The binder covered a surface of the UPF0301 protein CML89_05690, from a Rhodobiaceae bacterium, that spans a short helix, neighbouring strands and loops near both ends of the chain. The starting design was a three-helix minibinder of 69 residues. All structures and outcomes were computed, so changes in binding are predictions rather than measurements.

Target sequence: MDKNITFEGSLLIASKSMPDPRFSKSVILLINFSSDGAMGIVLNRPHKINLKDVLKDMNISQISLNANIPIFNGGPVSIDKGFLLHNSEIILEDSIEINGANCFLNSSKDSLSSLCMEEINSGVNLYLGCCGWSPGQLENELKSNDWIISNADTDLIFNGNYNSIWERAIERIGFNINNLSNESGIA

Starting design: SDSDDLRRFIEEMLAEFRRFIAENAGSEDPETQRLLALVKVLYRMLASGVFDNWTEEELRAFLRRQLRQ

Helix 1 of the binder lay along the target's C-terminal tail, around L180 to I186. Helix 2 crossed the target's F7, I149 and N151, while the following loop and helix 3 met its L142 and K143.

## Trial 1: E58M

E58, in helix 3, packed against the target's K143 and formed a salt bridge with it. Replacing it with methionine had a large negative predicted effect, and the binder could no longer be placed reliably. Methionine can pack against a lysine but cannot pair with its charge, which probably explains the loss.

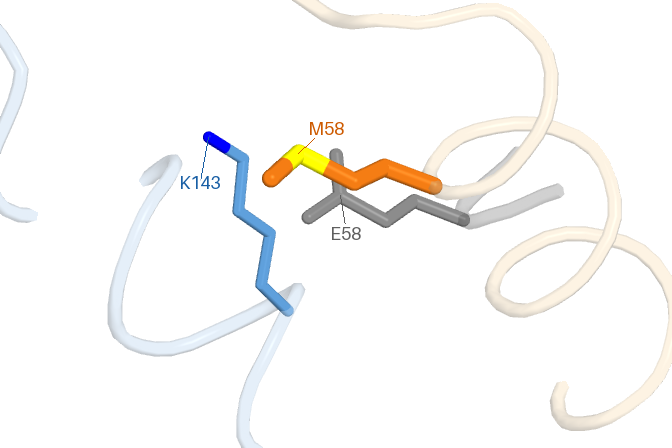
E58M beside target K143, with the old side chain gray, the new one orange and the target's residues blue. Throughout, dashed lines are the polar contacts of just the one model drawn; the text goes by what most predictions agree on, which may be fewer bonds.

## Trial 2: V39A/R44E

In helix 2, V39 grazed the target's L180, and R44 its E8, S10 and N99. The predicted effect was neutral. A39 still grazed L180, and E44 brushed target T6 and F7. Such marginal contacts apparently left room even for a charge reversal.

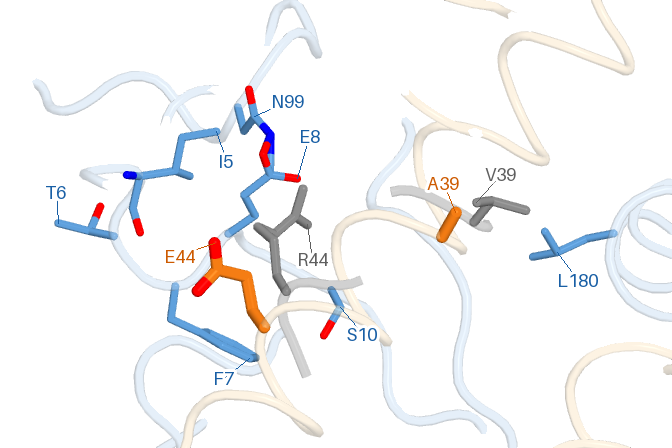
V39A/R44E with target T6, F7, E8, S10, N99 and L180.

## Trial 3: E16K

E16, in helix 1, rested against the target's S184. Lysine made no appreciable difference to predicted binding. It kept that contact and added a hydrogen bond to the S184 backbone, suggesting that the sign of the charge mattered little here.

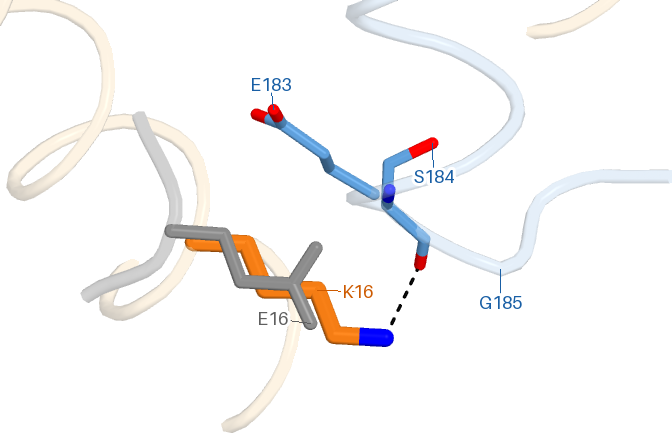
E16K with target E183, S184 and G185.

## Trial 4: E58I/Q69H

This trial altered E58, the partner of target K143, and the terminal Q69, which lightly touched target I173 to F175 and I177. The predicted effect was negative, leaving no dependable pose. Losing the salt bridge was the likelier cause, given trial 1, although histidine may have contributed.

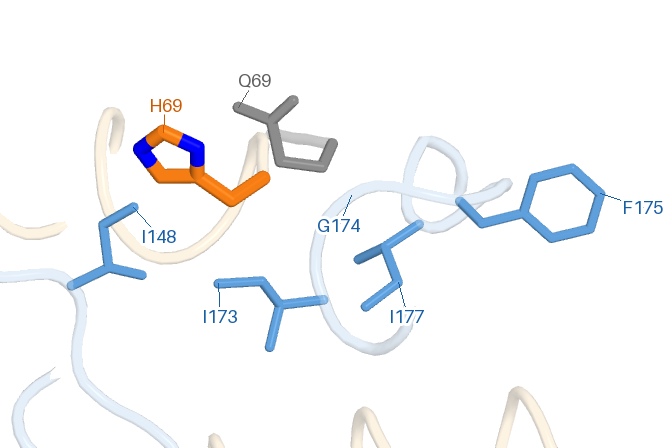
Q69H with target I173, G174, F175 and I177.

## Trial 5: E16R/E58D

The residues replaced were E16, against target S184, and E58, paired with target K143. Together the changes were neutral in the prediction. R16 only skimmed S184, but D58 preserved both the packing and the salt bridge. Position 58 thus seemed to need a negative charge more than a particular length.

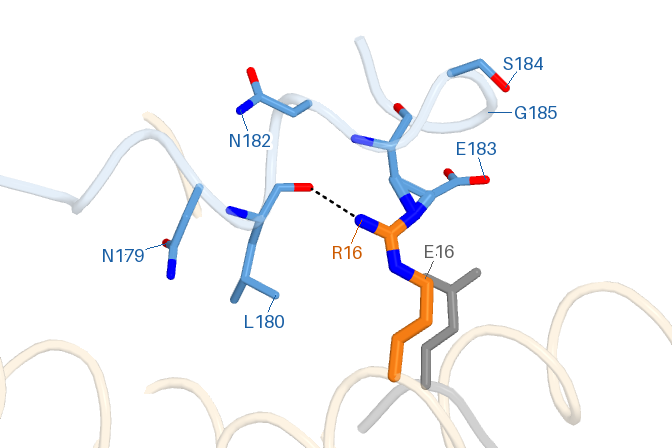
E16R with target N182, E183, S184 and G185.

## Trial 6: R44L/L63E

R44 lay at the fringe of target E8, S10 and N99, while L63, in helix 3, packed against target I186. The pair had a strongly negative predicted effect, and the placement of the binder became uncertain. A carboxylate pressed against isoleucine is a plausible cause, but neither change was tested alone.

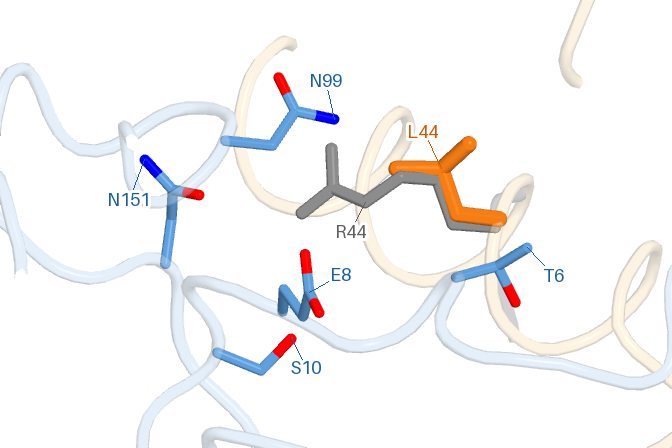
R44L, with the variant laid onto the earlier design's pose, near target E8, S10 and N99.

## Trial 7: W54F/R68G

W54, in the loop before helix 3, packed against target E139, L142 and K143, and R68, near the binder's end, grazed target I177. The predicted effect was positive, and this became the best design so far. F54 kept the same partners, G68 brushed target F175 and I177, and helix 2 gained contacts with target I5 and S150 while losing one with N151. A smaller ring or a more flexible end may have let the binder settle differently, but their contributions could not be separated.

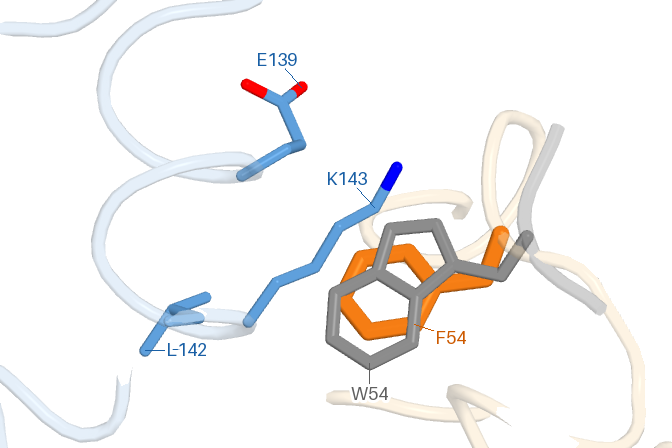
W54F with target E139, L142 and K143.

## Trial 8: E58M/L67M

Methionines replaced E58, still paired with target K143, and L67, which packed against target L180 and I186 from helix 3. A large negative effect was predicted, with no trustworthy pose. E58M had done as much alone, so little could be learned about M67.

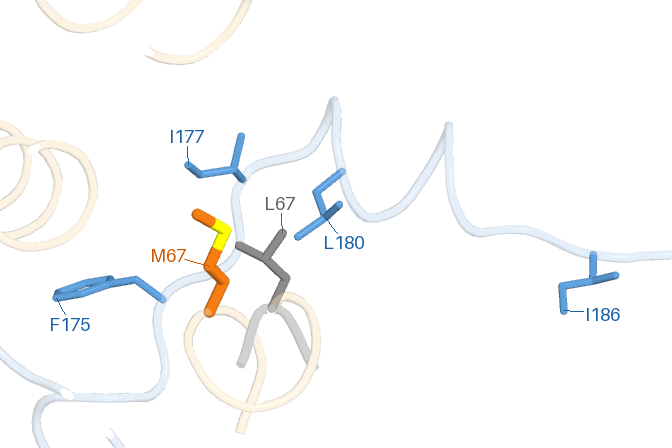
L67M with target F175, I177, L180 and I186.

## Trial 9: S48A/F62W

S48, in helix 2, just reached target F7, and F62, in helix 3, packed against target L142. The effect on predicted binding was strongly negative. A48 had no consistent contact, whereas W62 hydrogen-bonded to the L142 backbone and packed against both L142 and target I149. However, binder F54 lost target E139 and binder V41 lost target S150, so the larger ring may have displaced its neighbours.

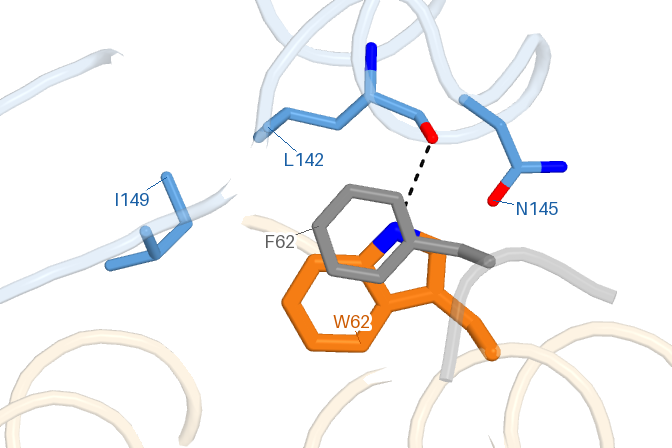
F62W with target L142, N145 and I149.

## Trial 10: R18K

R18, in helix 1, made only glancing contact with target M1. The predicted effect of lysine was negligible. K18 had no lasting contact, as expected of a position outside the main interface.

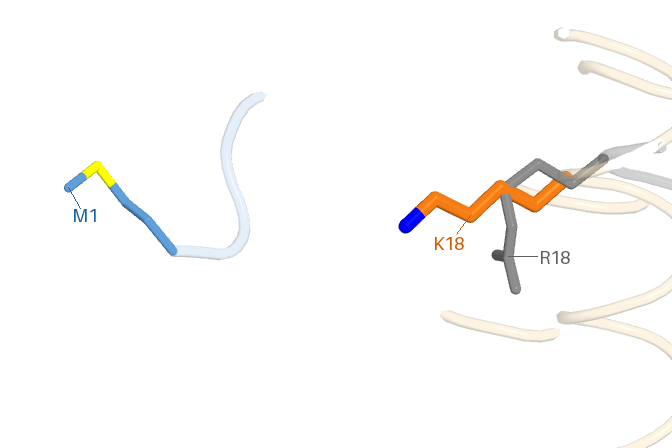
R18K near target M1.

## Trial 11: N53D/F54V

In the loop, the backbone of N53 hydrogen-bonded to target K143, and F54 packed against target E139, L142 and K143. The prediction showed no net effect, though the binder shifted. D53 formed a salt bridge with K143, while V54 only grazed it. The new charge pair may have offset the lost aromatic packing.

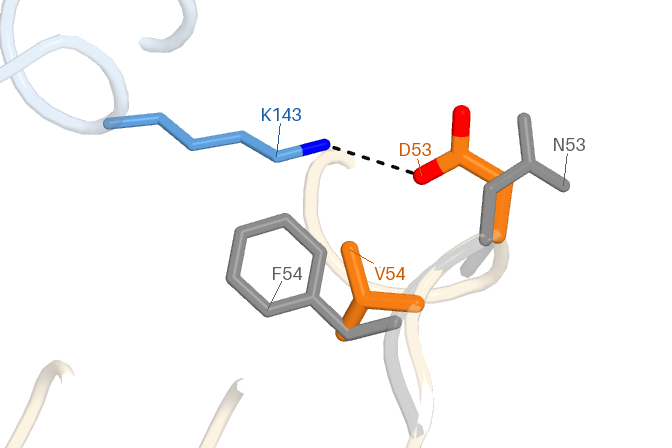
N53D/F54V near target K143, with the old binder laid onto the new pose.

## Trial 12: M13V/E16D

In the best design so far, M13 of helix 1 had no steady contact, and E16 only brushed target S184 and G185. Shortening both had a positive predicted effect, and the pair was carried forward. V13 packed against S184, while D16 lay along target L180 to E183 and hydrogen-bonded to the backbone of N182 to S184 and to the S184 side chain. Binder F9 and E12 also gained contacts with the tail, suggesting that shorter side chains let it approach helix 1.

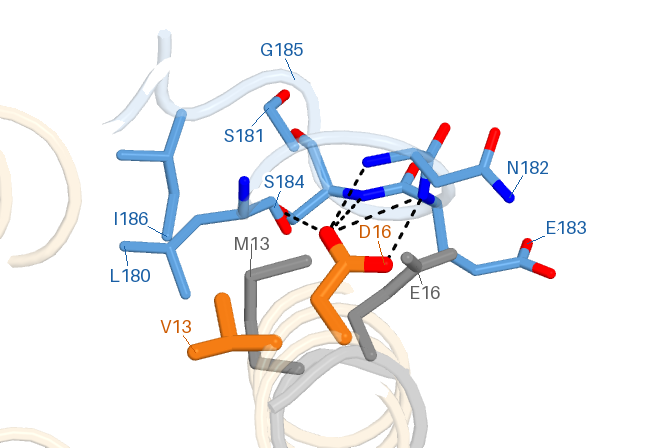
M13V/E16D with target L180 to I186.

## Trial 13: D16S

Serine replaced D16, which held those hydrogen bonds to the target's tail. The predicted effect was neutral. S16 merely packed against target S184, and the recent contacts of binder F9 and E12 disappeared. The aspartate's bonds therefore seemed dispensable, and the earlier gain may have owed more to V13 or to small size at position 16.

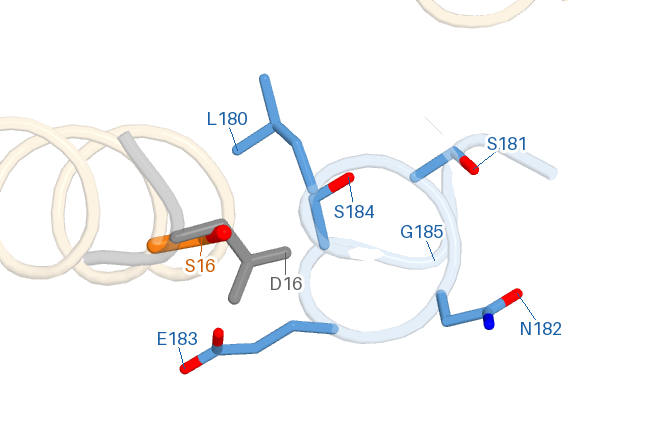
D16S with target L180 to G185.

## Trial 14: Q69D

The terminal Q69 now packed against target I177 and A187. For aspartate, the predicted effect was negative. D69 made no steady contact, the binder shifted, and its F9 and E12 lost contacts with the tail. A short, charged side chain probably suited these nonpolar partners poorly.

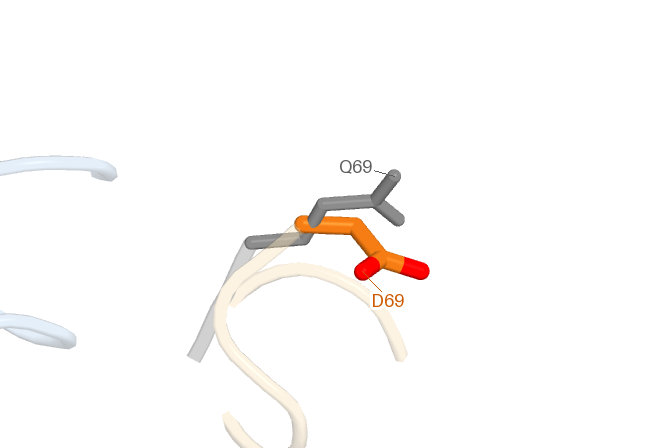
Q69D, with the old binder laid onto the new pose and no target residue close enough to be drawn.

## Trial 15: F9S

F9, in helix 1, packed against target S184 and I186. Changing it to serine had a large negative effect in the prediction. S9 had no stable contact, and binder E12 and V13 also lost their hold on the tail. The ring probably provided a nonpolar platform for I186 and may have supported the binder's own core.

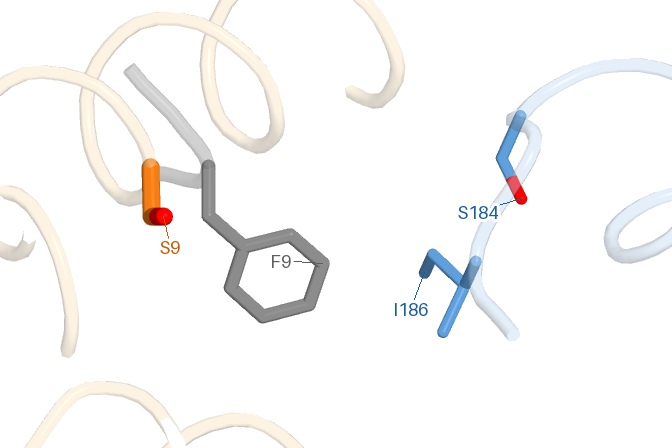
F9S with target S184 and I186.

## Trial 16: F17W/R65H

F17, in helix 1, packed against target L180 and I186. R65, in helix 3, hydrogen-bonded to the backbone of target L142 and K143 and rested on N145. Their joint predicted effect was negative. W17 retained only L180, H65 retained only N145, and binder E12 and D16 lost some tail contacts. Either tryptophan's bulk or histidine's shorter reach could have been responsible.

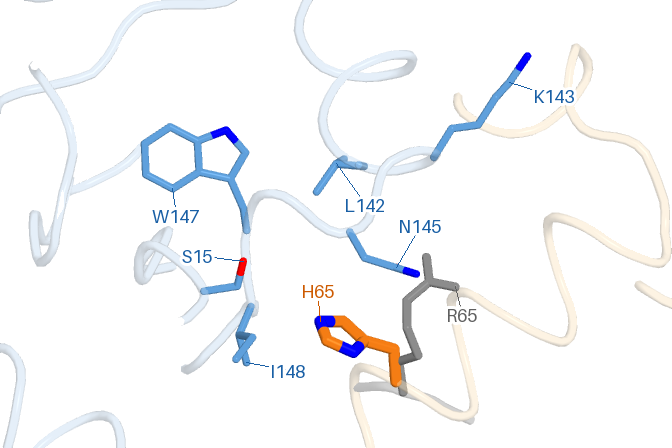
R65H with target L142, K143 and N145.

## Trial 17: R44H

By this stage R44, in helix 2, packed against target E8 and formed a salt bridge with it. Histidine had a positive predicted effect and was retained. H44 packed against target T6 and hydrogen-bonded to the F7 backbone, while binder K40, V41 and M45 gained target I5, I149 and F7, respectively. The compact ring apparently seated helix 2 better against the target's N-terminal segment, outweighing the salt bridge and some contacts lost elsewhere.

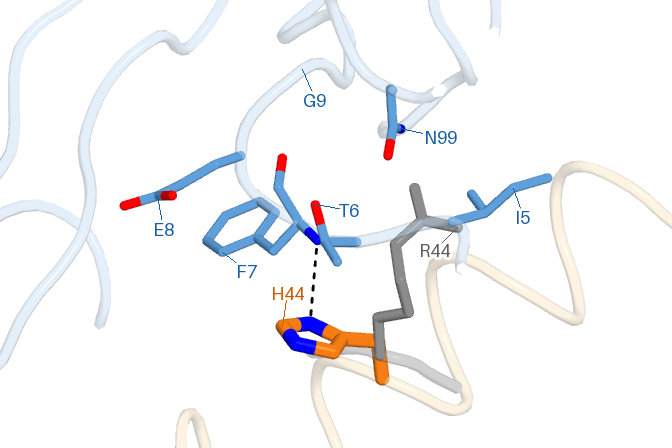
R44H with target I5, T6, F7 and E8.

## Trial 18: L38V/L67F

L38, in helix 2, packed against target I149 and F175, and L67, in helix 3, against target I177 and L180. Neither a positive nor a negative effect was predicted. V38 lost I149, while F67 kept both partners and added a backbone-to-backbone hydrogen bond with F175. Both remained hydrophobic, which may explain the tolerance.

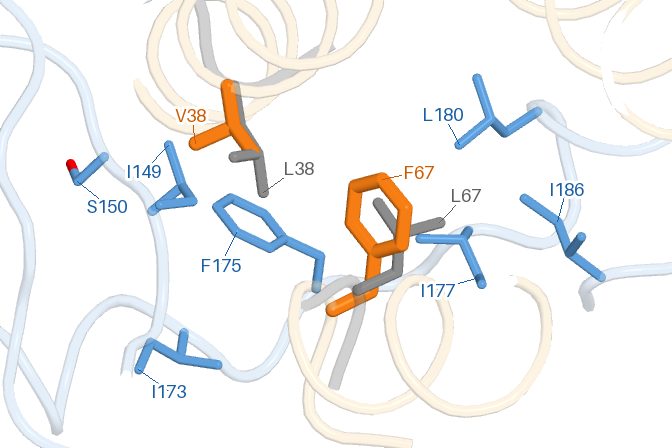
L38V/L67F with target I149, F175, I177 and L180.

## The final design and the target's preferences

The best design came from trial 17 and carried M13V/E16D/R44H/W54F/R68G. Its predicted binding was far better than that of the start, and its interface was modelled with confidence.

Final design: SDSDDLRRFIEEVLADFRRFIAENAGSEDPETQRLLALVKVLYHMLASGVFDNFTEEELRAFLRRQLGQ

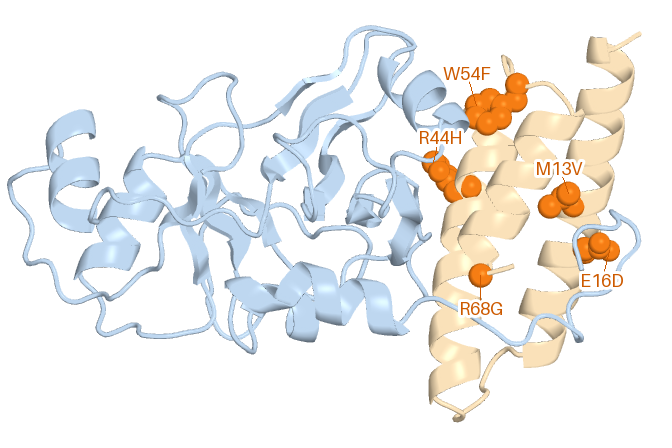
The final complex, with the target pale blue, the binder pale orange and the side chains that differ from the start as orange spheres.

The predictions favored an acidic residue at binder position 58, opposite target K143, and phenylalanine at position 9, against target S184 and I186. They also favored compact side chains at 13 and 16 along the tail, and histidine at 44 beside target T6 and F7. Hydrophobic binder residues at 17, 38, 41, 45, 54, 62, 63 and 67 covered target F7, L142, I149, F175, I177, L180 and I186, while binder R64, R65 and Q66 supplied hydrogen bonds.

The predictions argued most directly against a nonpolar residue at binder position 58, serine at 9 and aspartate at 69. With less certainty, because the changes came in pairs, they disfavored a charge at 63, tryptophan at 17 or 62, and histidine at 65. Added hydrogen bonds did not by themselves signal better predicted binding.